Client: The target is a ribosomal subunit interface protein from the Parcubacteria group.

Target sequence: MRVLIKTTNFSLTPALENLIQEKLVLPVEKLIAKIDEKTNIIFDIELAKTSQRHQKGRIWRAEAQLSLPGRKTPLRAEAVAESLRIAVDETKKEILREIKKYRHKN

Starting minibinder sequence: PEDGKPYSDEEVLRYLQEFVEDIGFDTISQFLAWLETMSPKEREQMAKKLLQEAFGDDPILYRQVLELVRRLLAERAAQ

This is the structural model for those sequences.
């Protein structure tokens, strides 16, 4: 599985990269390990700071897209939250749910 | 002067901890240790970049957090 991480309006640190690998990438890899029969699975992750610090509320956005065999469109999940860790966790839950649906149909 | 600060020392520390968590670290010490892997010039530039991204819309808070980071790095270097 190829993993691509993009950040918008803030910098990606090594610590954040490790957090994303542990919290988002590894759970997805586990679910698709049985269906990963080809090397062309792509997992795109986008993290964004969407508002200024003085604007409380949903300032962080996480998006995940998983390109799977037999689909023209990737599976997609996203969340907006007050912290990046929460946004990533909610995005994880949604993408895992979408992967389980894909596995039942295929 | 120092008496005119809009943010208390406790508030500045809390903002720094929240920022550190937002960029993937668990503690301020871990963030400072990461900065210490760089040369003095590089860590100063990196700290300014990251703090400007987080606090640039509040120049007073930005300055207070940057000065706290500088102080903590200096204290650690004096061991």
């Amino acid at each position: 599985m190829r993993v691509l991480i993009k950040t918008t309006n803030f910098s990606l640190t090594p610590a954040l990269e490790n957090l994303i690998q542990e919290k988002l990438v590894l759970p997805v890899e586990k679910l698709i390990a049985k269906i990963d029969e080809k090397t062309n699975i792509i997992f795109d992750i986008e993290l964004a700071k969407t508002s200024q610090r003085h604007q409380k509320g949903r300032i962080w956005r996480a998006e995940a897209q998983l390109s799977l065999p037999g689909r023209k469109t990737p599976l997609r999940a996203e969340a907006v939250a007050e912290s990046l860790r929460i946004a990533v966790d909610e995005t994880k839950k949604e993408i895992l749910r979408e992967i389980k649906k894909y596995r039942h149909k295929n | 002067p120092e008496d005119g600060k809009p943010y208390s020392d406790e508030e500045v520390l809390r903002y720094l901890q929240e920022f550190v968590e937002d960029i993937g670290f668990d503690t301020i010490s871990q963030f400072l240790a990461w900065l210490e892997t760089m040369s003095p010039k590089e860590r100063e530039q990196m700290a300014k970049k990251l703090l400007q991204e987080a606090f640039g819309d509040d120049p007073i808070l930005y300055r207070q957090v940057l000065e706290l980071v500088r102080r903590l790095l200096a204290e650690r270097a004096a061991q």

Consultant: All the structures and binding effects we discuss are computed, and none has been measured.

Client: What happens with E53K and A54S, in the binder's third helix?

Consultant: The pair is predicted to destabilize the complex severely. E53 lies against target F10 and hydrogen bonds to target S11, including its backbone, while A54's backbone bonds to target K49. The new design has no reliable placement. Lysine cannot accept hydrogen bonds as glutamate does, a plausible cause, but the two changes are not separated.

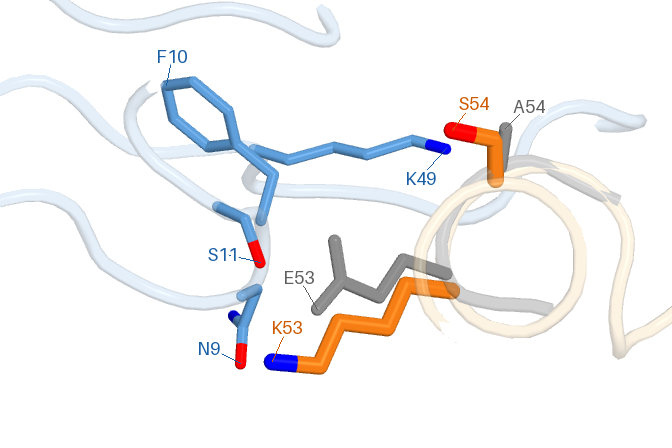
E53K and A54S laid onto the earlier pose near target F10, S11 and K49, with old side chains gray, new ones orange and target residues blue. Dashes in these pictures mark polar contacts in a single prediction; a bond that most other predictions lack is treated as absent in the text.

Client: What about K49Y with E53D, in the same helix?

Consultant: This design ranks far below the start. Binder K49 only grazes target S11, whereas E53 bonds to it, and with both replaced the binding arrangement becomes uncertain. Aspartate keeps the charge but may be too short; the bulky tyrosine could also be responsible.

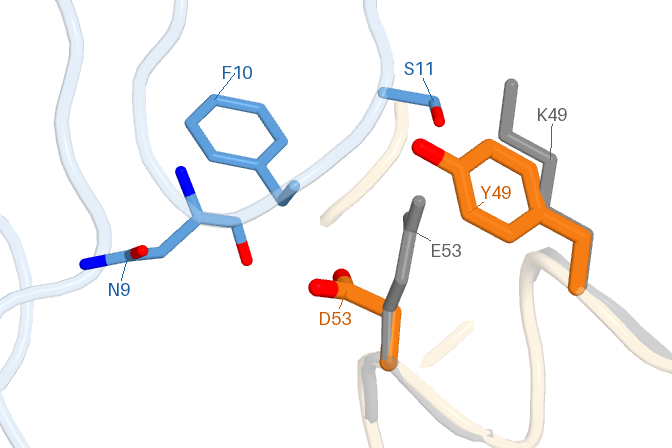
E53D and K49Y laid onto the earlier pose beside target N9, F10 and S11.

Client: And Y15T, in the first helix?

Consultant: It is a much poorer predicted binder, with no dependable pose. Y15 only brushes target R53, too little to explain the drop. Perhaps the ring supports the binder's own fold, or threonine suits the helix poorly.

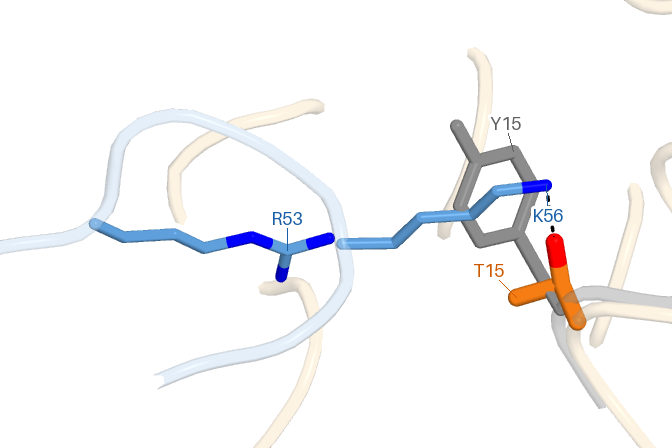
Y15T with target R53 and K56.

Client: How does K5E fare together with E21R?

Consultant: The pair is predicted to strengthen binding and becomes the best design so far. Position 5, in a loop, has no lasting target contact either way. In the first helix, E21 hardly reaches target R85, but R21 rests against it and bonds to it through the binder's backbone. Arginines can stack their flat ends despite their like charges, which may help here, though K5E could contribute too.

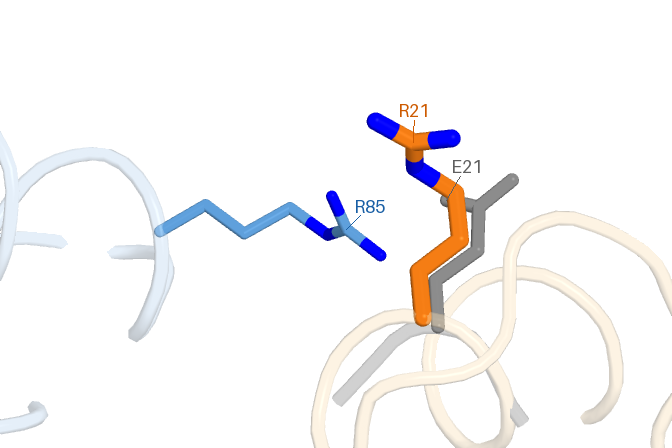
E21R beside target R85.

Client: On that design, what do Y7I and Y15R do?

Consultant: They are predicted to weaken binding greatly, and no clear pose emerges. Neither the loop residue Y7 nor Y15 holds steadily to the target in the best design so far, so contacts offer no explanation. Losing the two rings might disturb the binder itself.

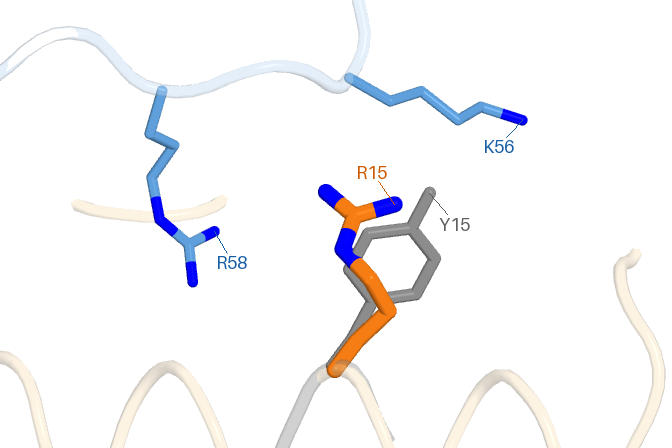
Y15R laid onto the earlier pose near target K56 and R58.

Client: Take F25L, in the loop after the first helix, with E53D.

Consultant: That ranks far lower. L25 preserves F25's contact with target A15 and its backbone bond to target R85. D53 keeps a bond to target S11, but gives up E53's snug fit against target F10 and S11 and its bonds to the S11 backbone and target K49. Binder W34 also leaves target P14, and new bonds from binder I23 to target L16 and binder K49 to S11 do not compensate. The shorter acid is the likelier cause, though it is not tested alone.

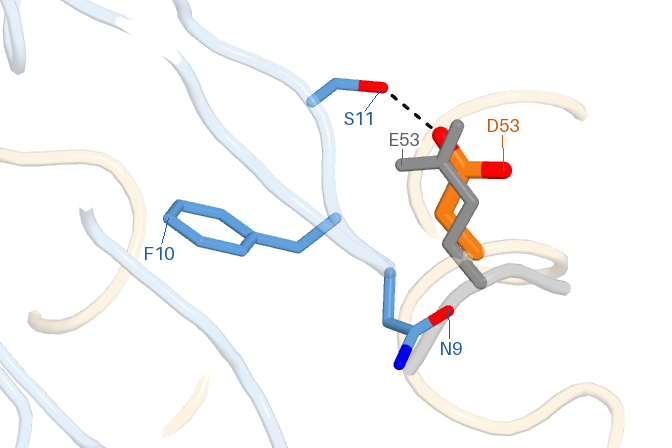
E53D with target N9, F10 and S11.

Client: What comes of E18Y and E53G?

Consultant: The design is predicted to bind much worse, with no settled position on the target. E18, in the first helix, just skims target R58. Glycine removes the whole side chain that meets target F10 and S11 and may loosen the third helix, but the new tyrosine could share the blame.

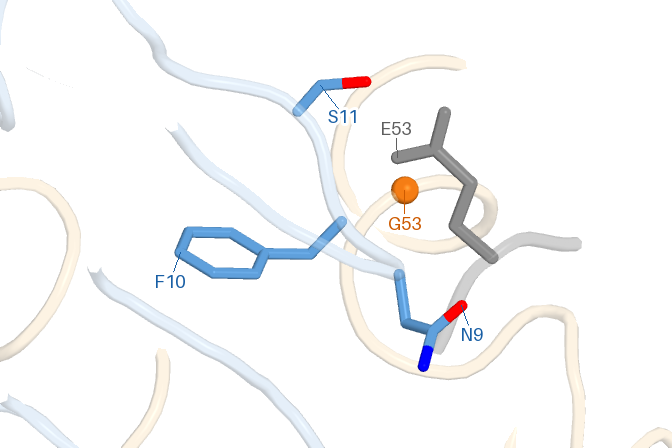
E53G with target N9, F10 and S11.

Client: What does D22N do, in the first helix?

Consultant: It is predicted to stabilize the complex and is carried forward with K5E and E21R. D22 lies against target W60 and forms a salt bridge with target R58. N22 keeps the W60 contact and trades the bridge for a hydrogen bond to the backbone of target L84. Its amide can donate as well as accept a bond, which may suit this spot.

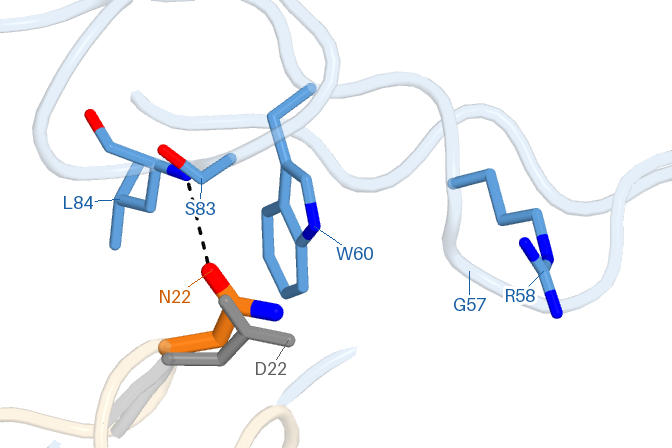
D22N among target R58, W60, S83 and L84.

Client: How about G24Y with D57H, both in loops?

Consultant: Predicted binding is far weaker, and the pose is uncertain. G24 sits lightly against target A15, L16, L19 and R85, where a tyrosine may not fit. D57 just reaches target S51, Q52 and R53, and histidine removes a negative charge near that arginine. Either change could be at fault.

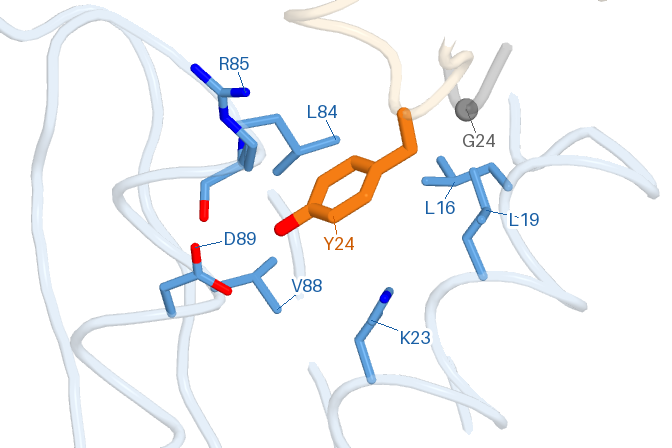
G24Y among target L16, L19, L84 and R85.

Client: And N22D combined with F25S?

Consultant: This ranks lower than the best design so far. D22 stays against target W60 and regains the bridge to target R58, but loses the bond to target L84. S25 retains the backbone bond to target R85, yet no longer covers target A15. Neighboring contacts appear, including binder W34 with target T13, without making up the difference. The lost nonpolar cover may matter, but its share is unclear.

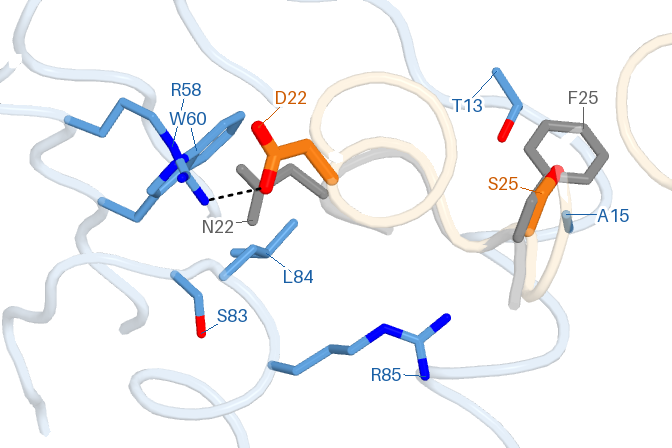
N22D and F25S with target A15, R58, W60, L84 and R85.

Client: What about N22E?

Consultant: It is a poorer predicted binder. E22 still meets target W60, but the bond to target L84 disappears, and binder R21 no longer rests on target R85. The longer side chain may unsettle its neighbor.

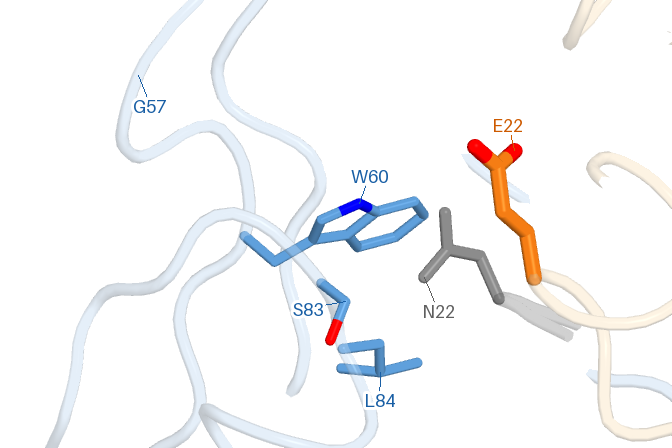
N22E with target W60, S83 and L84.

Client: And N22V?

Consultant: Valine is predicted to destabilize the complex strongly, leaving no trustworthy pose. Its side chain cannot make N22's hydrogen bond to target L84, and branching so near the backbone may fit badly beside target W60.

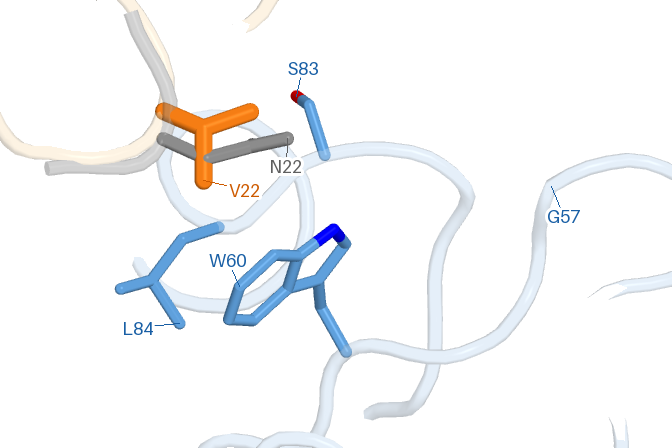
N22V with target G57, W60 and L84.

Client: How does N22F compare?

Consultant: It also ranks far lower and cannot be placed reliably. A ring might seem a natural partner for target W60, but phenylalanine offers no polar group to target L84 and is probably too large for the site.

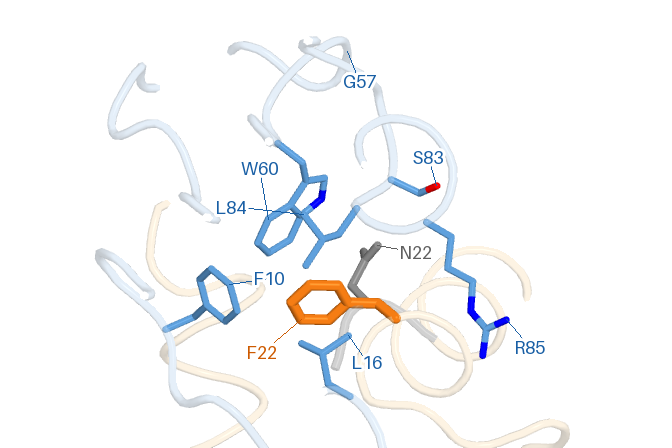
N22F among target F10, W60, L84 and R85.

Client: What is the effect of K49I, in the binder's third helix?

Consultant: The design is predicted to bind far worse, and its pose is unresolved. The lysine's faint contact with target S11 does not account for that. The cause may lie within the binder's helix.

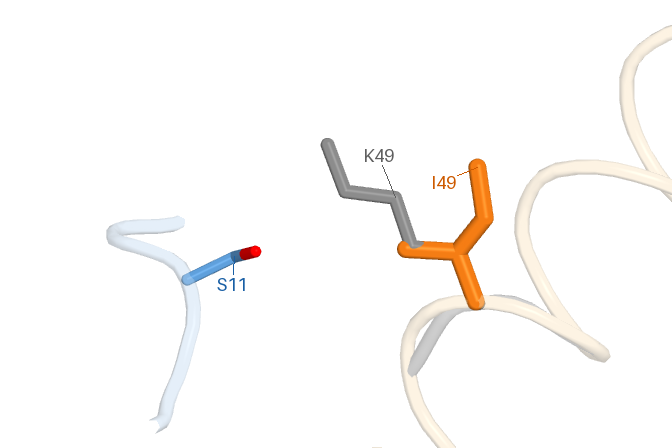
K49I laid onto the earlier pose beside target S11.

Client: What happens with R21K?

Consultant: It is predicted to weaken binding. K21 keeps the backbone bond to target R85 but does not lie against it as R21 does. Both are positive, so arginine's advantage seems to come from its broad, flat end.

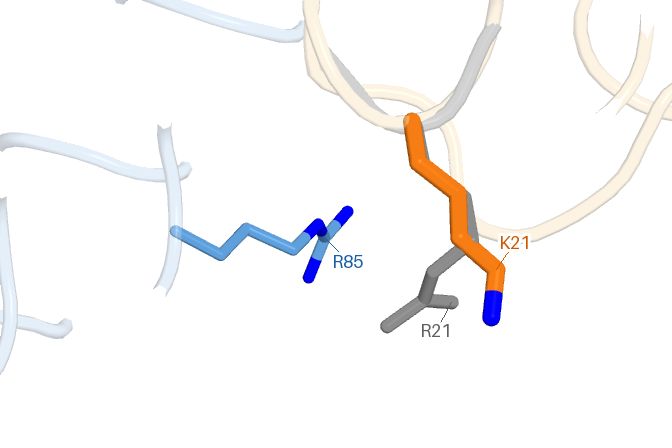
R21K beside target R85.

Client: And W34T, in the second helix?

Consultant: That is a far poorer predicted binder, without a convincing pose. W34 sits against target P14, and aromatic rings pair well with proline. Threonine is probably too small to replace that surface, and the binder's own packing may suffer too.

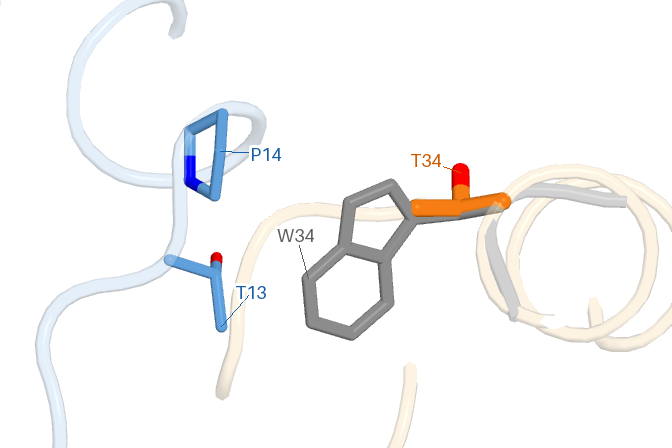
W34T laid onto the earlier pose near target T13 and P14.

Client: What does I23S do, at the end of the first helix?

Consultant: It ranks higher and becomes the best design so far. S23 keeps the backbone bond to target T13 while giving up isoleucine's side-chain contact there. Binder F25 now reaches T13, and binder D57 settles against target H54 and bonds to its backbone, although E53 fits less closely against target S11. The smaller residue may let the binder seat itself differently.

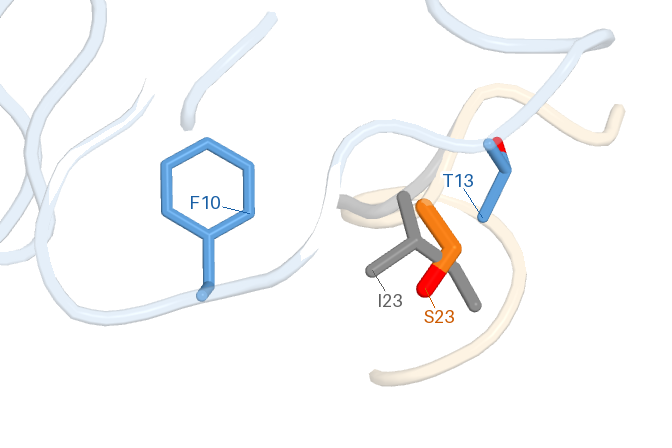
I23S with target F10 and T13.

Client: With that kept, how does Y7H fare?

Consultant: It is predicted to bind worse. Y7 now brushes target H54, whereas H7 makes no persistent contact. Binder F55 and L61 also lose H54, though W34 gains target T13. The tyrosine may help organize the residues around that histidine.

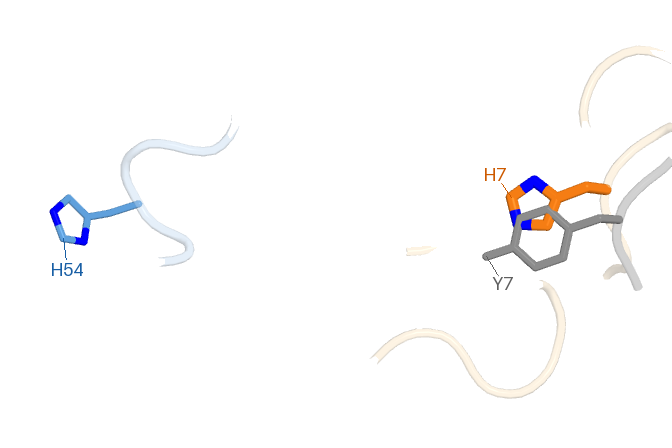
Y7H near target H54.

Client: And N22D by itself, on the best design so far?

Consultant: It ranks about the same, so N22 stays. D22 keeps target W60 and loses the bond to target L84, while binder W34 gains contact with target T13 and E53 with target S11. Those gains may offset the loss. With S23 present, the L84 bond appears dispensable, and asparagine's earlier advantage seems to depend on its surroundings.

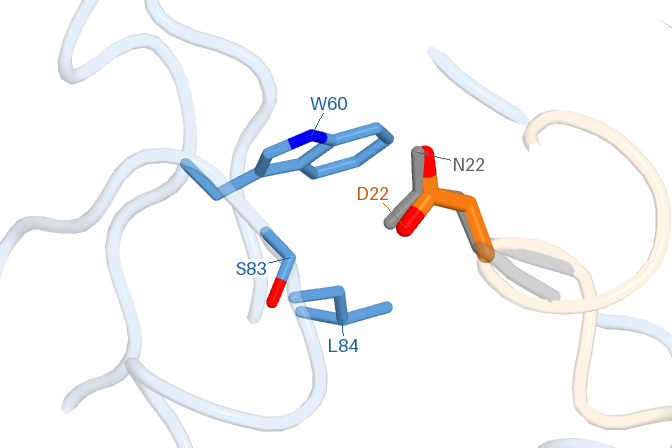
N22D with target W60, S83 and L84.

Client: Which design is best overall?

Consultant: The one carrying K5E, E21R, D22N and I23S. It is predicted to bind far better than the start, and its modelled interface is confident.

Final sequence: PEDGEPYSDEEVLRYLQEFVRNSGFDTISQFLAWLETMSPKEREQMAKKLLQEAFGDDPILYRQVLELVRRLLAERAAQ

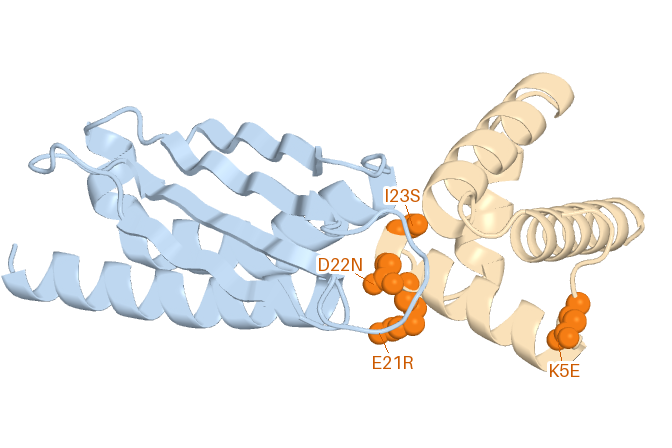
The whole final complex, with the target pale blue, the binder pale orange and side chains that differ from the start as orange spheres.

Client: So what does this target want from a binder?

Consultant: The predictions favor a close fit around target R85 and W60. R85 is met by an arginine at binder position 21, backbone bonds from 21 and 25, and a salt bridge from D26. Beside W60, position 22 does best with a compact polar residue, asparagine or, in the final setting, aspartate. A small serine at 23 is preferred over isoleucine near target T13, while aromatic F25 and W34 cover target T13, P14 and A15.

At target F10 and S11, the predictions favor the reach and hydrogen bonding of E53, though every replacement there comes with a second change. Around target H54, the final design gathers nonpolar surface from Y15, F55 and L61 and acidic residues at 57 and 58, with D57 supplying hydrogen bonds.

The predictions argue against glutamate, valine or phenylalanine at 22, lysine at 21 and threonine at 34, and less directly against bulk at 24. They also favor keeping binder Y7, Y15 and K49, whose replacements rank lower even when the original residue makes little contact with the target.